# Fitting a minibinder to a Streptomyces PTS sugar transporter

This site on a PTS sugar transporter from Streptomyces posed a problem of mixed chemistry. A strand rich in small polar side chains lay beside a helix bearing a tryptophan and a valine among acidic residues. A binder covering such a surface has to accommodate the nonpolar groups while replacing the hydrogen bonds that the polar ones made with water.

Target sequence: MPDPEENAPDIDGIIKGLGGPENVQDSSTHNHDLLVVVRDVSLVDEGALKAAGAAKVSRHSETSSFKIAIGPDVDAVVWAIES

Starting minibinder, 94 residues long: SVYRRFRDAGLLIDVRIFRRGNGFTVRMRVRIGDTSYFLNVFLRYKASAFEIASRRFLRRKRRYFSERQLRVLERVLDEALRDLKRLIREALRQ

Co-folded model of the target and the binder:
Amino acid sequence: MPDPEENAPDIDGIIKGLGGPENVQDSSTHNHDLLVVVRDVSLVDEGALKAAGAAKVSRHSETSSFKIAIGPDVDAVVWAIES
Amino acid sequence: SVYRRFRDAGLLIDVRIFRRGNGFTVRMRVRIGDTSYFLNVFLRYKASAFEIASRRFLRRKRRYFSERQLRVLERVLDEALRDLKRLIREALRQ
């Protein structure tokens, strides 16, 4: 069984890697992936997202939409963004 | 606190209203297939904040839902508003 600490995302780190909650215009989930629309793509730090626990970061074409592989705790990230 | 679950028109909807500090939080998760959409509102004793947030949610998300699904969401949000107003009235009587 994996170490829970190794599987838990750093929620504050994810939000910071997205450029802060003010940079998130829209959020939703698909399975265990976080789907976000951001205001300013240049504020999104993919390295920081991966360091905070994102397994993969994908940008949809040339849009401001990102798909971020988080895992089973993805809803907690959305609740924290929306708070 | 209030917890309600709805299953209609291919939607699974969870609504929760609970006391948080000196106010109330209203949370709604709408799932269709493997995708979920979220509404999260904190307010003190003015239900208008929830009404504004509900209208914004529907406006911003309408392209993801059919007309039948939008009508279900409107009914769910109306019911949540009634529950919230009841909880506010109860809190103000104390």
């Amino acid at each position: 069984m994996p170490d829970p600490e190794e599987n838990a995302p750093d929620i504050d780190g994810i939000i910071k890697g997205l450029g802060g909650p003010e940079n998130v215009q829209d959020s939703s989930t698909h399975n265990h992936d976080l789907l976000v629309v951001v205001r300013d793509v240049s504020l999104v730090d993919e390295g920081a997202l991966k360091a905070a626990g994102a397994a993969k970061v994908s940008r949809h074409s040339e849009t401001s939409s990102f798909k971020i592989a988080i895992g089973p705790d993805v809803d907690a990230v959305v609740w924290a963004i929306e708070s | 606190s209030v917890y309600r679950r709805f299953r209609d028109a291919g939607l699974l909807i969870d609504v929760r209203i609970f006391r948080r500090g000196n106010g109330f939080t209203v949370r709604m998760r709408v799932r269709i297939g493997d995708t979920s959409y979220f509404l999260n509102v904190f307010l003190r004793y003015k239900a208008s904040a929830f009404e504004i947030a509900s209208r914004r949610f529907l406006r911003r998300k309408r392209r993801y839902f059919s007309e039948r699904q939008l009508r279900v969401l409107e009914r769910v949000l109306d019911e949540a508003l009634r529950d919230l107003k009841r909880l506010i009235r109860e809190a103000l009587r104390q």

All structures and outcomes described here were computed, and none was measured in an experiment.

In the starting model, binder Asp34 and Ser36 formed backbone hydrogen bonds with target Asn31 and Thr29, and binder Phe38 lay between the target's strand and helix. Binder Arg27, Arg29 and Asn40 gathered around target Trp79, while salt bridges joined binder Arg29 to target Asp75 and binder Lys61 to target Asp26. All mutations were in the binder, and each mutant was compared with the baseline, meaning the best design so far.

## Lys61→Ser

Lys61→Ser appeared to impair predicted binding severely. Lys61, in the binder's first helix, had paired with target Asp26, and with serine there the binder could not be placed reliably. Serine is short and uncharged, so loss of the salt bridge was the likely cause. The starting design remained the baseline.

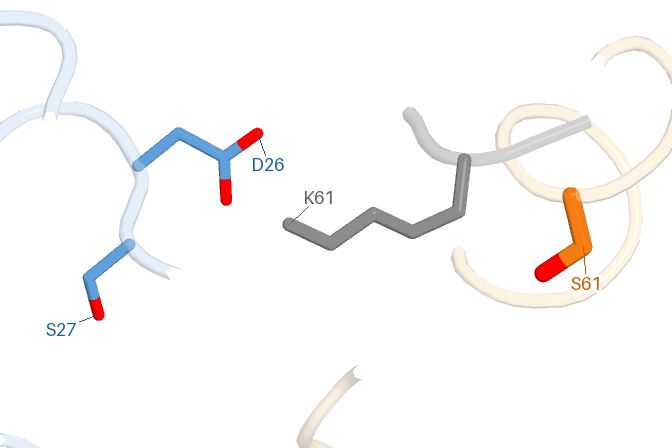
Lys61→Ser beside target Asp26 and Ser27, with the old side chain gray, the new one orange and target residues blue. These views use one predicted model apiece and draw its polar contacts as dashes; the text follows the consensus of the predictions, so the two can differ.

## Asp34→Asn/Ser36→Thr/Arg60→Lys/Lys61→Arg

If tested, this mutant was expected to come out ahead of the baseline. In a binder loop, Asn34 kept the backbone pairing with target Asn31 and added a hydrogen bond to that residue. Thr36, in the binder's fourth strand, preserved the backbone bond to target Thr29.

Binder Arg61 retained the salt bridge to target Asp26, and binder Lys60 grazed target Gln25 and Asp26, where arginine had brushed only Gln25. The added hydrogen bond may have helped, but no mutation was isolated. All four were carried forward.

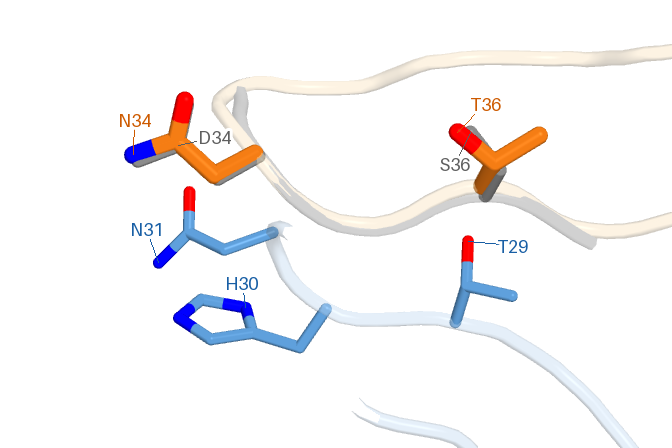
Asp34→Asn/Ser36→Thr with target Thr29, His30 and Asn31.

## Leu39→Ile/Lys60→Asp/Arg61→Trp

In the computational screen, this combination was predicted to weaken binding greatly. Binder Leu39 had only skimmed target Trp79, whereas binder Lys60 and Arg61 had faced target Asp26. The mutant gave no trustworthy complex and was discarded. Removing the salt bridge and setting a carboxylate near Asp26 plausibly turned attraction into repulsion.

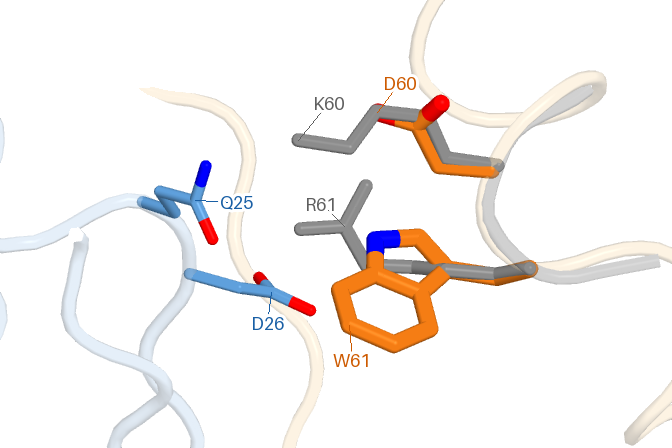
Lys60→Asp/Arg61→Trp laid onto the baseline pose, with target Gln25 and Asp26.

## Asn40→Arg

For the Asn40→Arg mutant, predicted affinity declined. Asn40, in the binder's fourth strand, had rested against target Trp79. Arginine kept that contact, reached target Glu82 and Ser83, and hydrogen-bonded to the Glu82 backbone. These added contacts did not explain the decline, a reminder that a larger footprint need not be an advantage. Asn40 stayed.

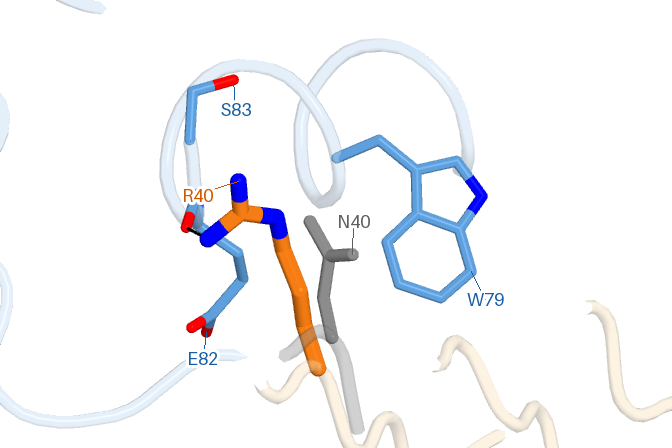
Asn40→Arg with target Trp79, Glu82 and Ser83.

## Arg29→Phe

Applied to the baseline, Arg29→Phe strongly disfavored modelled binding. From the binder's third strand, Arg29 had both paired with target Asp75 and leaned on target Trp79. Phenylalanine could in principle pack against a tryptophan, but it has no charge to offer an aspartate, which may be why no dependable binding mode emerged. The mutation was dropped.

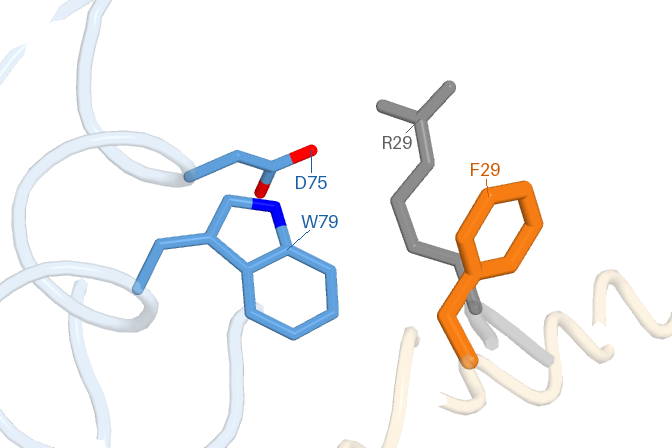
Arg29→Phe with target Asp75 and Trp79.

## Arg27→Gln/Met28→Thr/Phe38→Pro/Arg61→Pro

This mutant was one to drop, with far worse predicted binding. Binder Phe38 had nestled among target Ser28, Thr29, Asp75, Val78 and Trp79. Binder Arg27 and, marginally, Met28 had also met Trp79, while binder Arg61 had held target Asp26.

The mutant's placement was uncertain. Proline lacks a backbone amide hydrogen and could have distorted both the fourth strand and the first helix, although that could not be separated from the loss of the side chains.

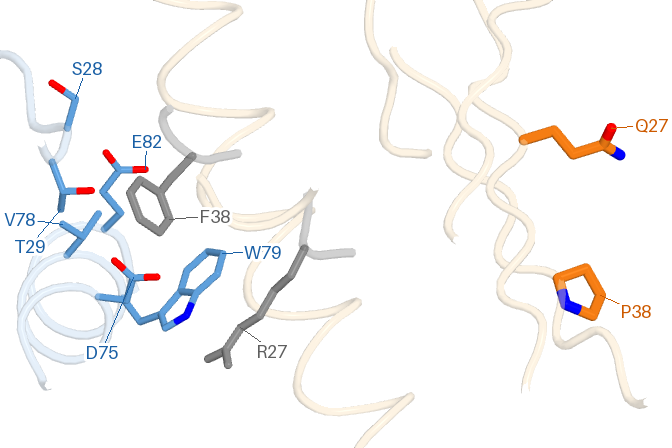
Arg27→Gln/Phe38→Pro laid onto the baseline pose, with target residues including Thr29, Val78 and Trp79.

## Asn40→Asp

Asn40→Asp appeared to impair binding in the model. Aspartate lay against target Trp79 as asparagine had, so the contacts alone offered no reason. The two are nearly the same shape, which pointed to charge: a carboxylate may have been unwelcome near target Glu82. Since arginine had also fared worse, this position seemed to prefer a neutral side chain, and Asn40 was retained.

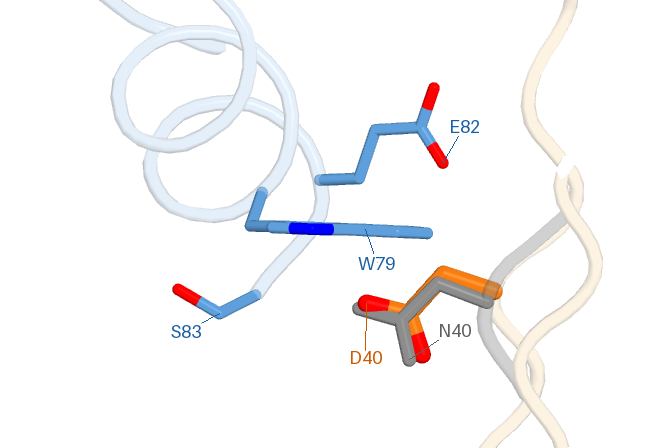
Asn40→Asp with target Trp79, Glu82 and Ser83.

## Phe38→Arg

If tested, Phe38→Arg was expected to fall far behind the baseline. The phenyl ring had spanned the target's strand and helix, and with arginine no credible complex was found. A charged group is costly to strip of water, and probably suited the nonpolar faces of target Val78 and Trp79 poorly, even with Asp75 nearby. Phe38 stayed.

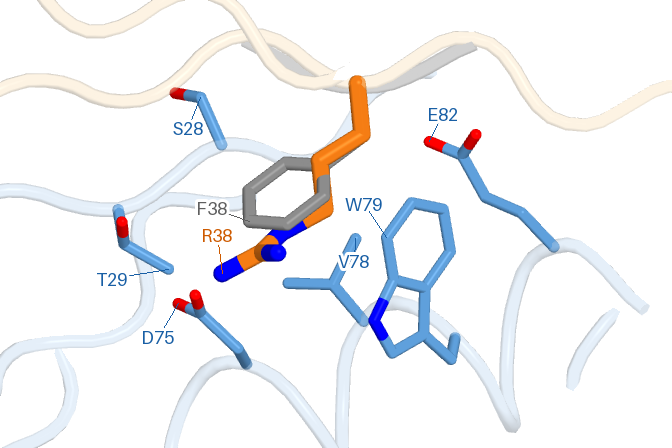
Phe38→Arg laid onto the baseline pose, with target residues including Asp75, Val78 and Trp79.

## Arg29→Glu/Asn34→Pro/Tyr37→Met/Phe38→Met

The screen predicted that this combination would weaken binding sharply. It reversed the charge facing target Asp75, put proline into the loop paired with target Asn31, and removed the binder's Tyr37 and Phe38 rings, both of which had touched target Ser28. The new contacts could not be determined, and any of these changes might have contributed. None was kept.

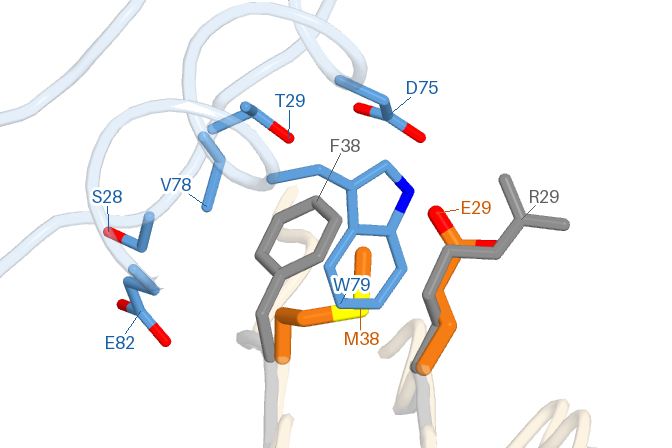
Arg29→Glu/Phe38→Met laid onto the baseline pose, with target residues including Ser28, Asp75 and Trp79.

## Tyr37→Phe/Asn40→Asp/Arg61→Tyr

For this mutant, computed affinity fell steeply. Tyr37→Phe removed only a hydroxyl from the ring beside target Ser28. Asn40→Asp, next to target Trp79, had already been unfavorable alone, and Arg61→Tyr took a charged partner from target Asp26. The binder's position was unresolved, so compounding penalties were only a plausible reading. The baseline stood.

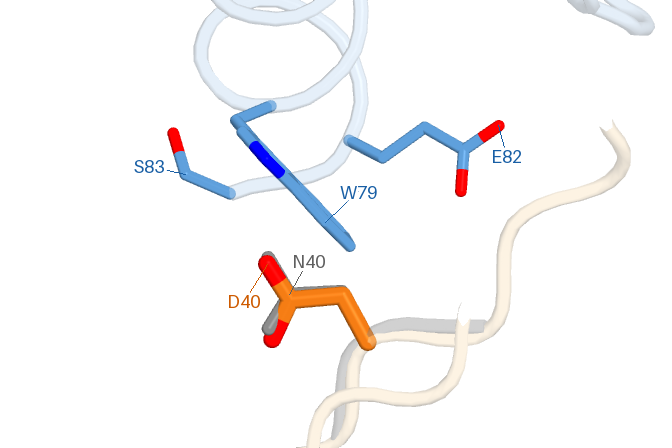
Asn40→Asp from this mutant laid onto the baseline pose, with target Trp79, Glu82 and Ser83.

## Arg27→Trp

Introduced into the baseline, Arg27→Trp heavily disfavored predicted binding. Arg27, in the binder's third strand, had lain against target Trp79, and the mutant yielded no convincing arrangement. Arginine's flat, positive tip can interact well with an aromatic face, whereas a bulky, rigid indole may not have fitted there. Arg27 was kept.

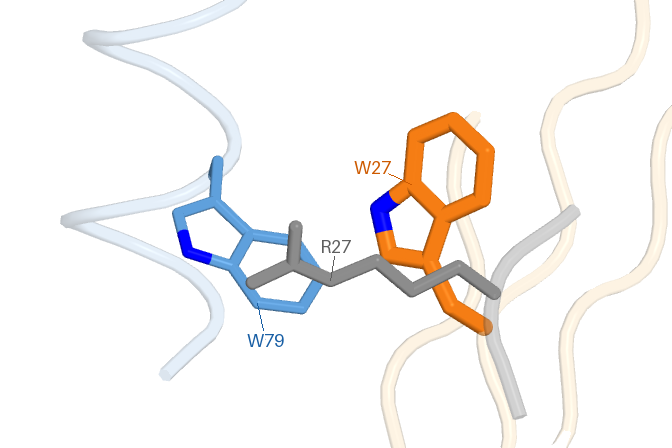
Arg27→Trp with target Trp79.

## Phe38→Glu

The Phe38→Glu mutant was a discard, predicted to bind far worse. No reliable interface replaced the ring's contacts with the target's strand and helix. Glutamate would have brought negative charge close to target Asp75, but positive arginine had also done badly here. The simpler inference was that this position needed a nonpolar side chain.

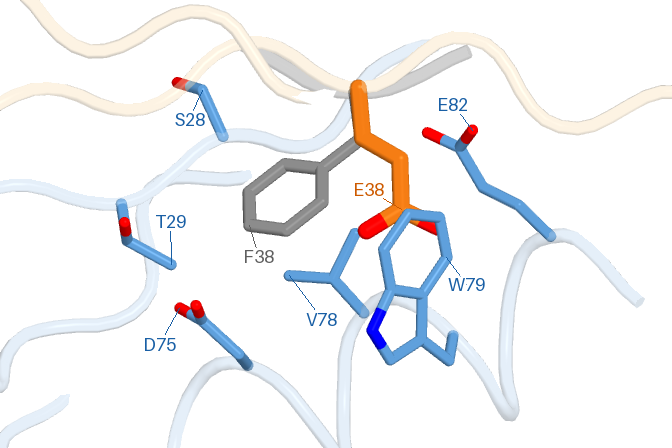
Phe38→Glu laid onto the baseline pose, with target residues including Asp75, Val78 and Trp79.

## Arg27→Leu/Leu39→Trp/Lys60→Thr

These mutations appeared to impair modelled binding drastically. They replaced the arginine against target Trp79, enlarged a residue at that tryptophan's edge, and removed a positive charge near target Gln25 and Asp26. The complex could not be modelled with confidence. The result was consistent with a need for binder Arg27, though it did not isolate that residue, and the baseline was unchanged.

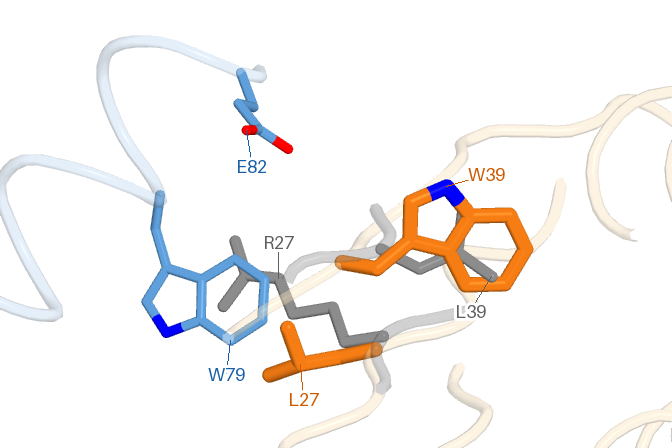
Arg27→Leu/Leu39→Trp laid onto the baseline pose, with target Trp79 and Glu82.

## Phe6→Tyr/Leu39→Ile/Ala80→Val

If tested, this mutant was expected to outperform the baseline. Binder position 6, in the first strand, and position 80, in the second helix, made no lasting target contact before or after. Binder Ile39 skimmed target Trp79 as leucine had.

The gains appeared elsewhere: binder Lys60 formed a salt bridge with target Asp26, and binder Arg61 hydrogen-bonded to the backbone of target Ser27. Altered packing within the binder may have adjusted its first helix, though no single mutation could be credited. All three entered the baseline, including Leu39→Ile, which had earlier been part of a losing combination.

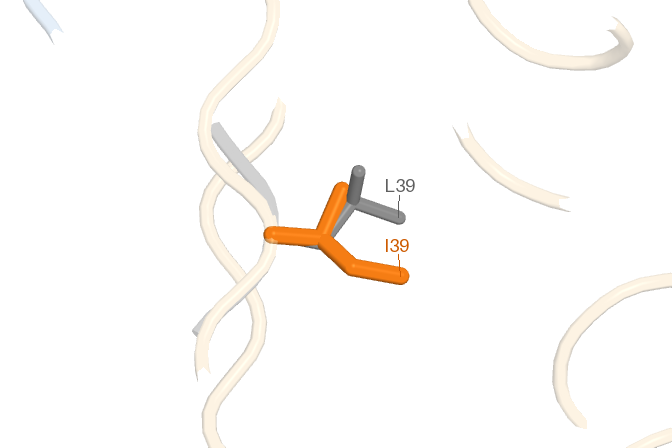
Leu39→Ile, with no target residue close enough to be drawn.

## Arg61→Tyr

In the screen, Arg61→Tyr was predicted to weaken binding. Tyrosine touched target Asp26 and hydrogen-bonded to it, but gave up arginine's salt bridge and its bond to the backbone of target Ser27. A neutral hydrogen bond seemed an incomplete substitute for charge pairing, in line with the earlier loss on introducing serine. Arg61 stayed.

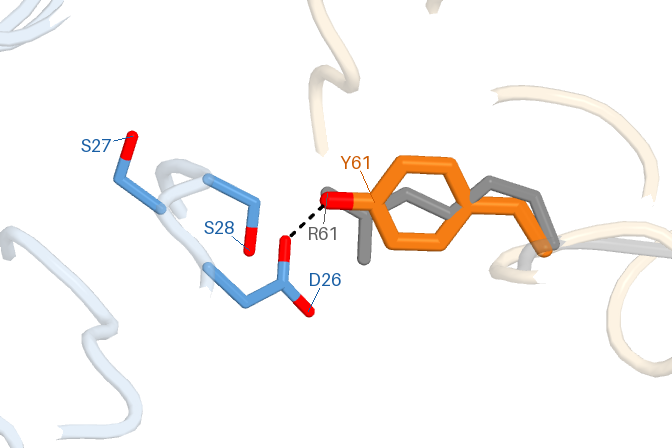
Arg61→Tyr with target Asp26, Ser27 and Ser28.

## Thr35→Tyr

For the Thr35→Tyr mutant, predicted affinity improved. Thr35, in the binder's fourth strand, had hydrogen-bonded to target His30. Tyrosine instead settled against target His30 and Leu35, and elsewhere binder Lys60 lost a hydrogen bond to the backbone of target Gln25. Exposed hydrogen bonds compete with water, so the surface covered by the ring probably outweighed both losses. The mutation was carried forward.

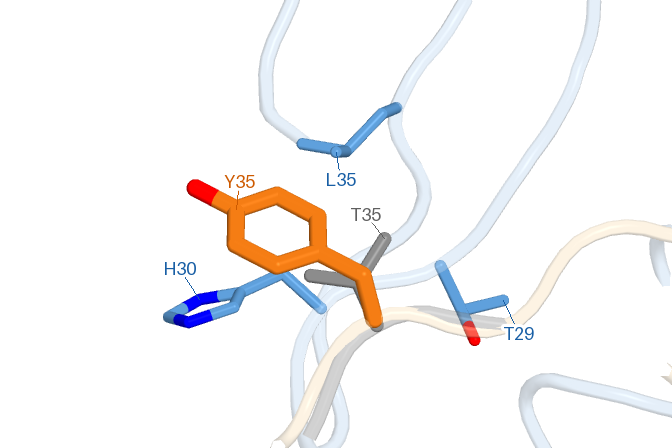
Thr35→Tyr with target Thr29, His30 and Leu35.

## The resulting design

The best design overall was: SVYRRYRDAGLLIDVRIFRRGNGFTVRMRVRIGNYTYFINVFLRYKASAFEIASRRFLRKRRRYFSERQLRVLERVLDEVLRDLKRLIREALRQ

It carried Phe6→Tyr/Asp34→Asn/Thr35→Tyr/Ser36→Thr/Leu39→Ile/Arg60→Lys/Lys61→Arg/Ala80→Val. Its predicted binding was far better than the starting design's, and its interface was modelled with confidence.

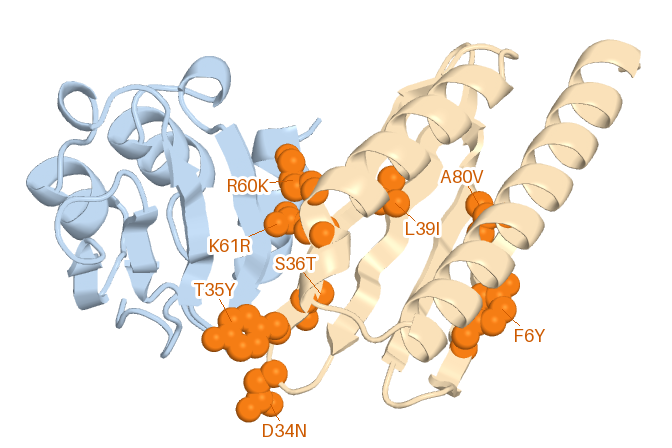
The whole final complex, with the target pale blue, the binder pale orange and side chains that differ from the start as orange spheres.

## What this target wants from a binder

The predictions favored backbone pairing from binder positions 34 and 36 to target Asn31 and Thr29, with aromatic side chains alongside: binder Phe38 between the target's strand and helix, and binder Tyr35 over target His30 and Leu35. Around target Trp79 they favored binder Arg27, a neutral Asn40, and Arg29, which also paired with target Asp75. Opposite target Asp26 they favored positive charge at binder position 61, accompanied in the best design by Lys60.

On the binder, they disfavored charge of either sign at positions 38 and 40, aromatic replacements for Arg27 and Arg29, and neutral residues at position 61. Interface prolines also looked risky, although they were tried only alongside other mutations.